The target is an HTH lysR-type domain-containing protein.

Target sequence: MDRFQEMQVFISVAQEQGFAAAARRLGLSAPSVTRAVAALEQRIGTPLLTRTTRNVLLTEAGQRYLEDSRRILAELQDAEASAAGIHALPRGPLTITAPVLFGELFVTPLMVDYLQRFTEVSINALLVDRVVNMLEEGVDVAVRIGELPDSGQHAMRVGEVRRVVCAAPAFLARHGRPRHPQELRQATVIAPSSIGQSKSWLFDDAGTPLSVRAEPRLVVTANQAAINAACRGLGLTRVLSYQVADKVAAGELEIVLAEYELAPLPIHVVYQGGRKASARVRSFVDFAVQALREHPALQP

Starting binder sequence: RRRLRRLTRRTRREARRFLRKFLRRHGLILVTLERAKEEDGEVFAAFLTDQNGNSSDAVIYAYDDGSFELEYQIDY

This is the structural model for those sequences.
């Protein structure tokens, strides 16, 4: 078994947290997986895994080597694809990630259109409201909301979203329309929560940041659940504008406190490889960027 | 309990010092740090990102007993 195969076996063992599961995934015998990892560890001169009767865990060296080996294999694959793909049609598996609602509302339609045009590509779409590490999770393209660090990642700005406060018209008629964010302290509020919980909502009060700490009546981990509860007249929620654009257009929700909104957040399509990206990555990015830039819910 | 502690005014430098350990531990990058009004005093609003482009809003409470509290959430 060569070095690259040993690296691939190690990565699978780490991902599956087990030798038997890795063997099943790779179509190898369990003894072959064990020998490959042992050979890799011997060649490097240090253990990468710690085994107990019940657990397979990464050592400190194993954690660093997992990150490095994934990067090395990705660069090898990109180099081989670039050598072949400079003149090749888009084909093969493509992995993308986006937030759950963004993916459902905007990425799903464009993925369907893309796949109808590029019949030799397949897509695995990871739609999640959590931190995703593109290299560690094998992701080729991501939709990101928020300011990007200067990290050397290739990114195309496709639009922006606002952080809006909204409620059903019936709720506002019954309980009054807030005129200042501080009124939210006494209002019925619905808090969407995904990672970390904050009872504090930030606003811009004529150039000065303002924090309002409200005690939510309902806390949910899914943004759509918070929106559904707001549509049913429970209270006010603060969400991203793209998530409620259809409900606002239909009159099911109204935006309030708009003059106190923070600056909009940018939306980017982020991808690996830049100009050296495979044909499927480049064609998908170009297709997605064009489709998203044309979408009025994502523009000023 | 929070109502047993009172917010106190701190410098931006003190707030950055409190944040430094948290940012390093979680792989986060500070984009901006601003003072923010709050009913019971003053807090800091921090806008954070990570190396993967995920954004977070954070609020930092500084109390008269010398303690700090951080609340943060990522918008999706």
């Amino acid at each position: 078994m060569d070095r690259f195969q040993e690296m691939q076996v190690f990565i699978s063992v780490a991902q599956e947290q087990g030798f038997a599961a890795a063997a099943r995934r790779l179509g190898l015998s369990a003894p072959s997986v064990t020998r490959a990892v042992a050979a890799l560890e011997q060649r490097i001169g240090t253990p990468l895994l710690t085994r107990t009767t019940r657990n397979v865990l990464l050592t400190e060296a194993g954690q660093r080597y997992l990150e490095d080996s994934r990067r090395i294999l990705a660069e090898l694959q990109d180099a081989e694809a670039s050598a072949a793909g400079i003149h090749a049609l888009p084909r093969g598996p493509l992995t993308i990630t986006a937030p759950v609602l963004f993916g459902e509302l905007f990425v799903t339609p464009l993925m369907v259109d893309y796949l109808q045009r590029f019949t030799e590509v397949s897509i695995n779409a990871l739609l999640v409201d959590r931190v995703v590490n593109m290299l560690e999770e094998g992701v080729d393209v991501a939709v990101r909301i928020g300011e990007l660090p200067d990290s050397g990642q290739h990114a195309m700005r496709v639009g922006e979203v606002r952080r809006v406060v909204c409620a059903a018209p019936a709720f506002l008629a019954r309980h009054g329309r807030p005129r200042h964010p501080q009124e939210l302290r006494q209002a019925t509020v619905i808090a969407p929560s995904s990672i970390g919980q904050s009872k504090s909502w930030l606003f811009d009060d004529a150039g000065t940041p303002l924090s309002v700490r409200a005690e939510p009546r309902l806390v949910v981990t899914a943004n759509q659940a918070a929106i559904n509860a707001a549509c049913r007249g429970l209270g006010l929620t603060r969400v991203l504008s793209y998530q409620v654009a259809d409900k606002v257009a239909a009159g099911e929700l109204e935006i309030v406190l708009a003059e106190y909104e923070l600056a909009p957040l940018p939306i980017h399509v982020v991808y690996q490889g830049g100009r050296k990206a495979s044909a499927r990555v480049r064609s998908f990015v170009d297709f997605a960027v064009q489709a998203l830039r044309e979408h009025p819910a994502l523009q000023p | 309990r929070r109502r047993l502690r009172r917010l106190t005014r701190r410098t931006r430098r003190e707030a950055r010092r409190f944040l430094r350990k948290f940012l390093r531990r979680h792989g986060l990058i500070l984009v901006t740090l601003e003072r923010a009004k709050e009913e019971d005093g003053e807090v800091f609003a921090a806008f954070l990102t990570d190396q993967n482009g995920n954004s977070s809003d954070a609020v930092i409470y500084a109390y008269d007993d010398g303690s700090f509290e951080l609340e943060y959430q990522i918008d999706y």

All structures and binding effects described here were computed, and none were measured.

## Design 1: p.Arg35Lys

The substitution p.Arg35Lys left computed binding essentially unchanged, and the starting design remained the running best. In the binder's first strand, both arginine and lysine only grazed target Pro209. Elsewhere, binder Asp40 gained a salt bridge to target Arg185, while binder Phe47 traded its packing against target Leu202 and Leu262 for contact with Glu147. Either long, positive side chain seemed to suit this peripheral position.

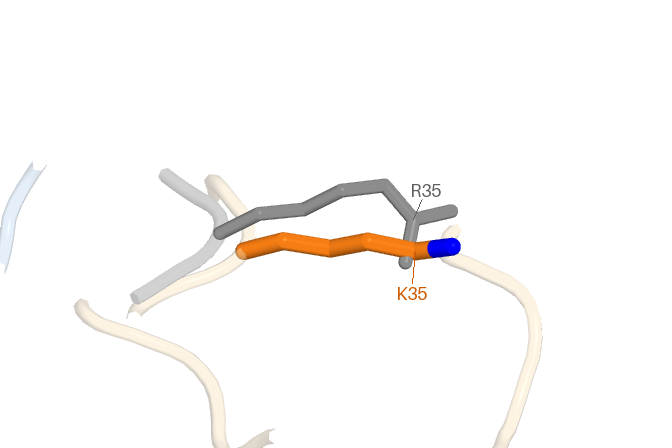
Close-up of p.Arg35Lys, with the old side chain in gray and the new in orange; target residues are blue in the close-ups, but none is near enough to appear here. Here and below, any dashes link polar atoms that lie close in one sampled model; the text goes by what most predictions agree on, which may be fewer bonds.

## Design 2: p.Ala36Arg

With p.Ala36Arg, computed binding went down sharply, and the substitution was dropped. Ala36, in the first strand, had rested its methyl group against target Pro209. With arginine there, the binder could not be placed reliably on the target, so no new contacts could be read. A long, charged side chain may not have fitted against the nonpolar proline ring.

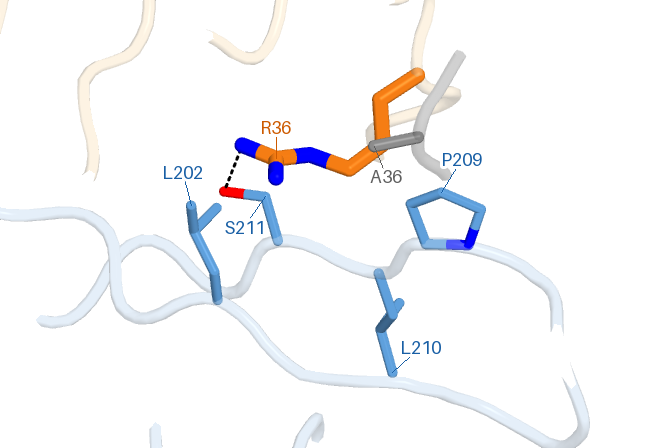
The p.Ala36Arg site with target Leu202, Pro209, Leu210 and Ser211.

## Design 3: p.Ala36Glu

The predicted effect of p.Ala36Glu was strongly negative, so alanine stayed. As with arginine, the model gave no trustworthy arrangement of the complex. Since opposite charges fared alike, the sign of the charge was unlikely to be the problem. The spot beside target Pro209 more probably needed a side chain that was small, nonpolar or both.

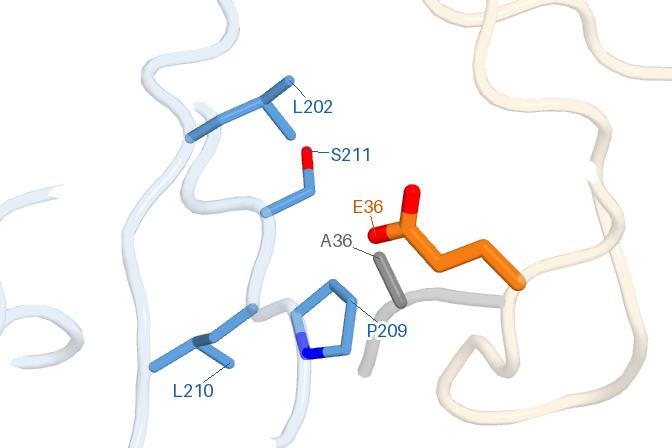
The p.Ala36Glu site with target Leu202, Pro209, Leu210 and Ser211.

## Design 4: p.Glu71Gln

The substitution p.Glu71Gln was computed to be favorable and gave a new running best. Glu71, in the fourth strand, had formed hydrogen bonds with target Ser198, Ser200 and the Lys199 backbone, plus a salt bridge with Arg213. Glutamine packed against both serines and kept the bond to Lys199, but gave up the other polar links.

Losing a salt bridge need not be costly, because a charged group pays a penalty for shedding water. Binder Glu69 already paired with target Arg213, so a neutral amide may have been easier to accommodate than another acid.

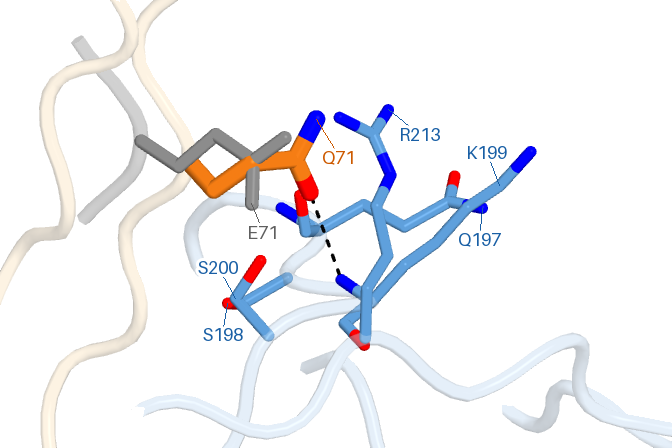
The p.Glu71Gln site with target Gln197, Ser198, Lys199, Ser200 and Arg213.

## Design 5: p.Glu38Asp

The predicted effect of p.Glu38Asp was neutral, and it was not carried forward. From the loop after the first strand, Glu38 had reached target Arg185 with a salt bridge and packed against Ser211. The shorter aspartate lost that bridge but added a hydrogen bond to Ser211, which binder Val59 now also touched. These changes may have offset each other.

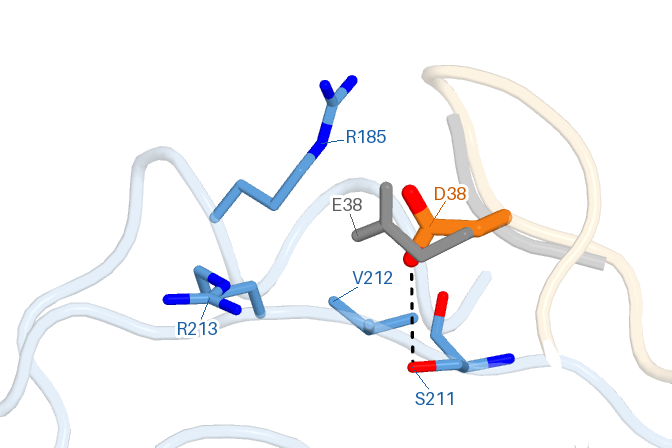
The p.Glu38Asp site with target Arg185, Ser211, Val212 and Arg213.

## Design 6: p.Ala58Met

Computed binding went down with p.Ala58Met, leaving the running best as it was. At this third-strand position, alanine and methionine alike made only glancing contact with target Leu202. Small packing gains appeared elsewhere, but the neighboring binder Asp57 lost its salt bridge to target Arg163. The extra bulk may have disturbed the strand without adding useful contact of its own.

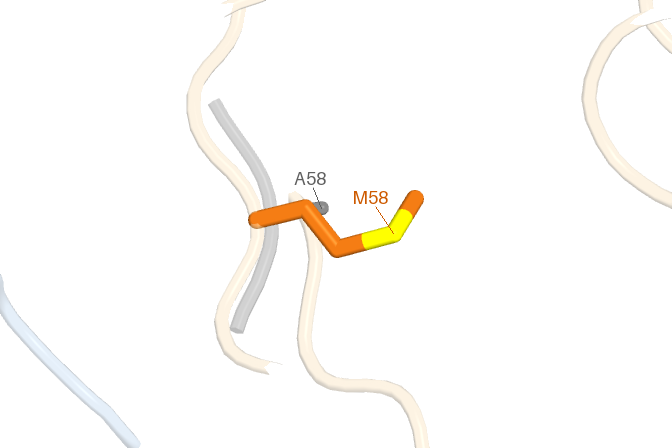
The p.Ala58Met site, with no target residue close enough to be drawn.

## Design 7: p.Glu69Ala

The substitution p.Glu69Ala was computed to be unfavorable and was set aside. Glu69, in the fourth strand, had formed a salt bridge with target Arg213, whereas alanine made no lasting contact. With position 71 already neutral, this removed the arginine's remaining acidic partner on that strand, which plausibly explained the decline. Binder Ile74 also lost its packing against target Ile195.

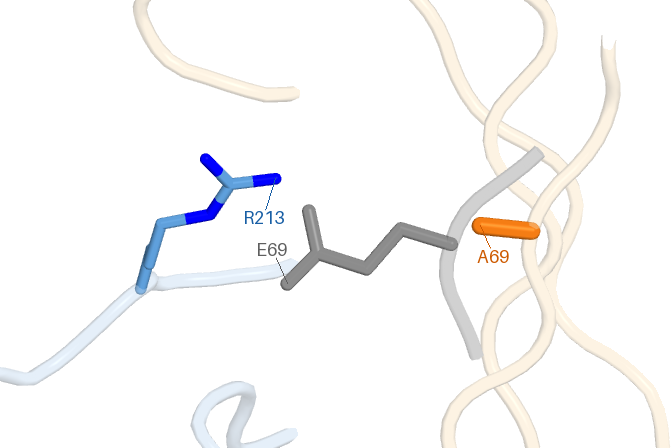
The p.Glu69Ala site with target Arg213.

## Design 8: p.Tyr61His

For p.Tyr61His the predicted effect was negative, and tyrosine was retained. Tyr61, in the third strand, had hydrogen-bonded to target Ser200 and packed against both Ser200 and Arg213. Histidine preserved the hydrogen bond but not the packing, and the bridge between binder Glu69 and target Arg213 disappeared too. The larger ring may have helped hold the arginine in position for that pairing.

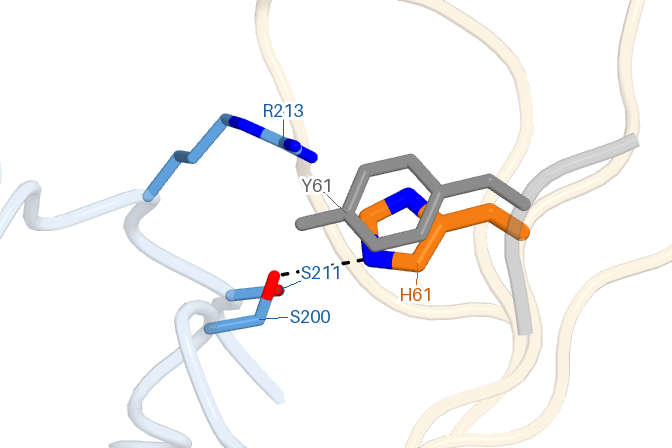
The p.Tyr61His site with target Ser200, Ser211 and Arg213.

## Design 9: p.Tyr72His

Computed binding went up with p.Tyr72His, which joined Gln71 in the running best. Tyr72, in the fourth strand, had packed against target Ile195 and Gly196 and made a backbone hydrogen bond with Gln197. Histidine had no persistent target contact in this model, and binder Gln71 and Ile74 also lost contacts. The contacts therefore did not explain the gain, although a smaller ring might have been easier to fit beside this target loop.

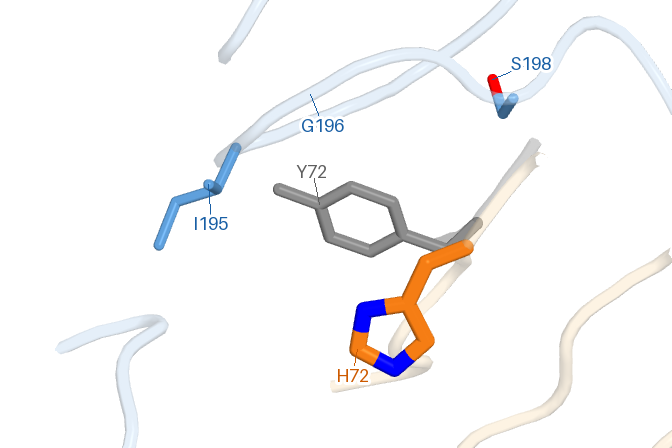
The p.Tyr72His site with target Ile195, Gly196 and Ser198.

## Design 10: p.Gln71Lys

The substitution p.Gln71Lys made no appreciable difference to computed binding, so glutamine was kept. Both residues packed against target Ser200. Lysine added a hydrogen bond to target Ser198, and binder Tyr61 gained one to target Arg213. Taken with design 4, this suggested that position 71 accepted a neutral or positive polar side chain more readily than a negative one.

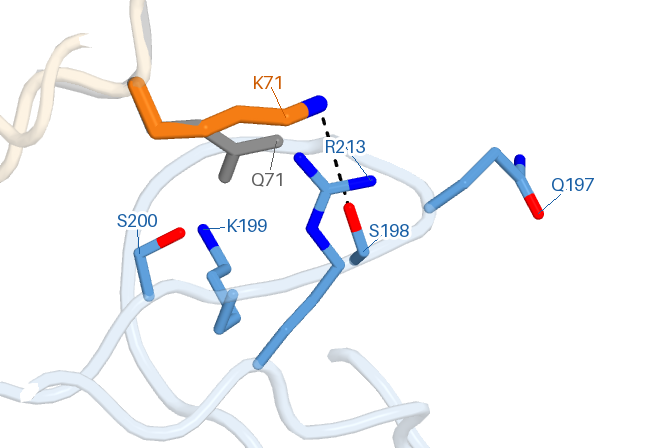
The p.Gln71Lys site with target Gln197, Ser198, Lys199, Ser200 and Arg213.

## Design 11: p.Val43Gln

The substitution p.Val43Gln was computed to be highly unfavorable and was discarded. Val43, in the second strand, had only brushed target Ser211, and glutamine found no stable partner. Nearby, binder Glu38 stopped packing against target Ser211 but hydrogen-bonded to it, and binder Glu39 lost packing against target Arg185. Such modest shifts hardly accounted for so large a drop. Valine's branched, nonpolar side chain suits strands well and may have supported the binder's own fold.

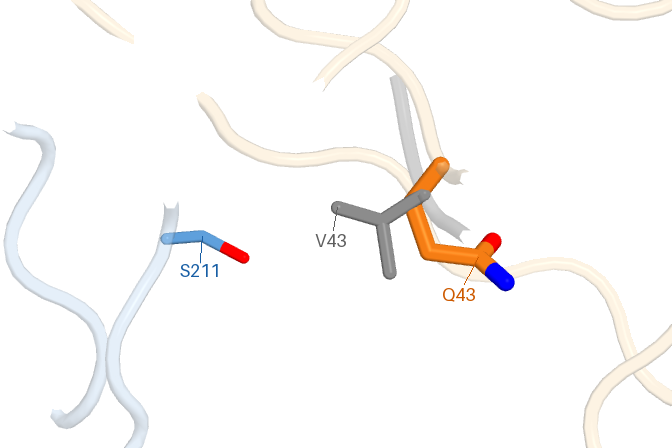
The p.Val43Gln site with target Ser211.

## Design 12: p.Asn52Ser

With p.Asn52Ser the predicted effect was positive, and serine entered the running best. In the loop between the second and third strands, both residues packed against target Arg144 and hydrogen-bonded to it through their own backbone. The differences lay elsewhere: binder Gln71 regained packing against target Ser198, and binder Tyr76 bonded to the backbone of target Val131. The smaller side chain may have let the binder settle more closely.

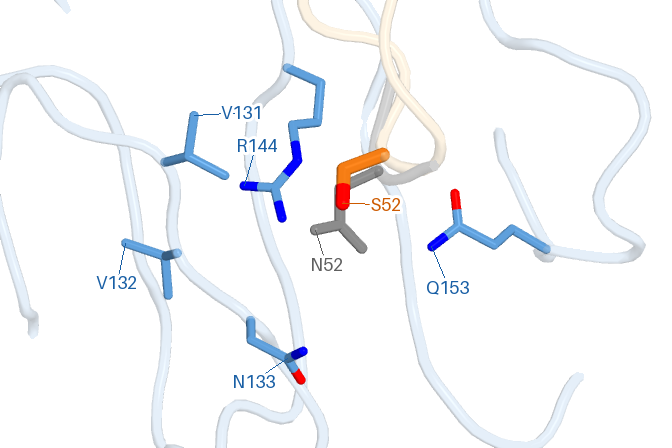
The p.Asn52Ser site with target Val131, Val132, Asn133, Arg144 and Gln153.

## Design 13: p.Gln51Pro

Computed binding held steady with p.Gln51Pro, which was not adopted. Glutamine and proline both lay at the fringe of the interface, skimming target Pro149, Ser151 and Gln153. Proline restricts the backbone and lacks an amide hydrogen, but this loop position apparently tolerated both features without benefit.

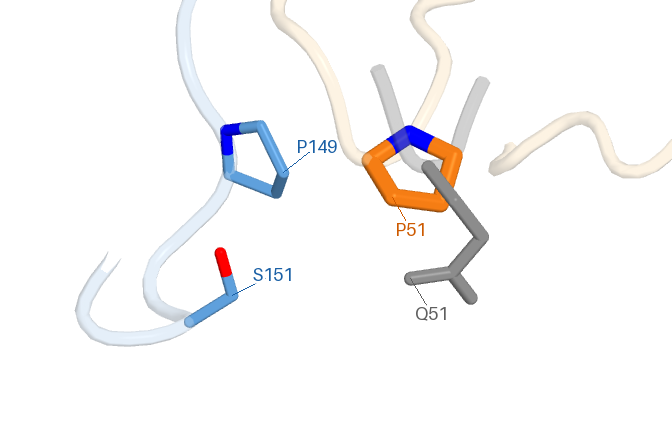
The p.Gln51Pro site with target Pro149 and Ser151.

## Design 14: p.Val31Leu

The substitution p.Val31Leu was computed to be favorable and became part of the running best. Val31, in the first strand, had made no consistent contact with the target. Leucine, longer by one carbon, packed against target Glu147. Glutamate has a nonpolar stretch below its charged tip, and reaching that surface probably supplied the gain.

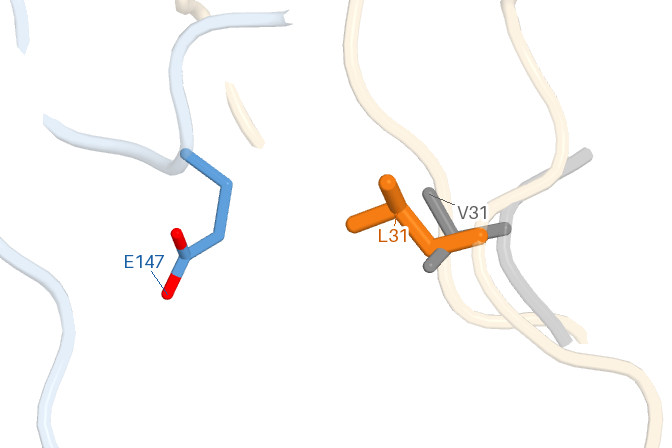
The p.Val31Leu site with target Glu147.

## Design 15: p.His72Tyr

Computed binding went down with the reversion p.His72Tyr, so histidine stayed. In the running best, His72 by now made a backbone-to-backbone hydrogen bond with target Ser198. Tyrosine lost it and only grazed the target loop from Ile195 to Ser198. Binder Gly53 also lost its backbone bond to target Gly146, although binder Tyr76 gained a bond to the target Arg130 backbone. This agreed with design 9 and suggested that the smaller ring suited backbone pairing here.

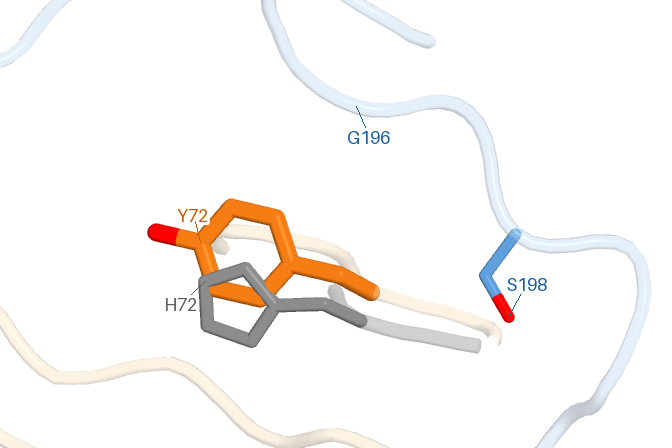
The p.His72Tyr site with target Gly196 and Ser198.

## The final design

The best design overall was design 14, which carried p.Val31Leu + p.Asn52Ser + p.Glu71Gln + p.Tyr72His. Its computed binding was far above that of the starting design, and its interface was modelled with confidence.

Final binder sequence: RRRLRRLTRRTRREARRFLRKFLRRHGLILLTLERAKEEDGEVFAAFLTDQSGNSSDAVIYAYDDGSFELQHQIDY

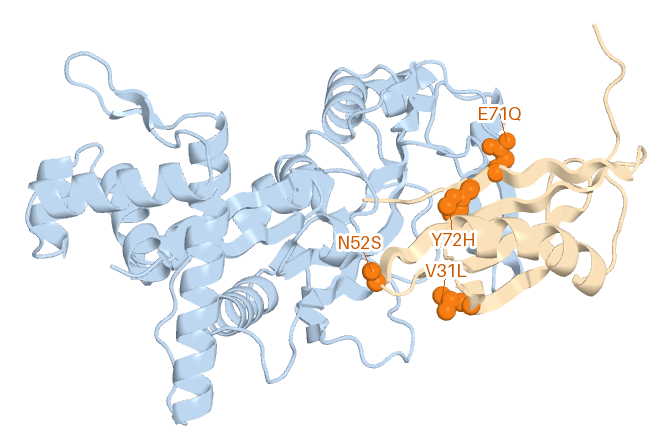
The whole final complex, with the target in pale blue, the binder in pale orange and the side chains that differ from the start as orange spheres.

## What this target wants from a binder

The predictions favored a binder whose strands lay close enough to the target for backbone pairing. In the final model, binder Lys37 paired with target Pro209 and Ser211, binder Gly53 and Ser55 with target Gly146 and Ile145, and binder His72 with target Ser198. Compact side chains were preferred at several positions: alanine at 36 and 58, serine at 52, and histidine over tyrosine at 72.

Acidic binder residues met the target's arginines: Glu69 at Arg213, Asp57 at Arg163, and the Glu38 to Asp40 loop at Arg185. Of these, only Glu69 had its charge removed, at a predicted cost. Next to it, the predictions favored tyrosine at 61 and glutamine or lysine at 71.

Nonpolar packing came from binder Leu31 against target Glu147, and from binder Ala45, Phe47 and Val59 around target Leu202. Binder Tyr76 rested against target Pro99, Asp129 and Arg130. In this group, only position 31 was varied, and leucine was preferred to valine. Positions 35, 38 and 51 tolerated the substitutions tried.

The predictions argued most strongly against large, charged side chains at binder position 36 and against glutamine in place of Val43. They also disfavored methionine at 58, histidine at 61 and alanine at 69.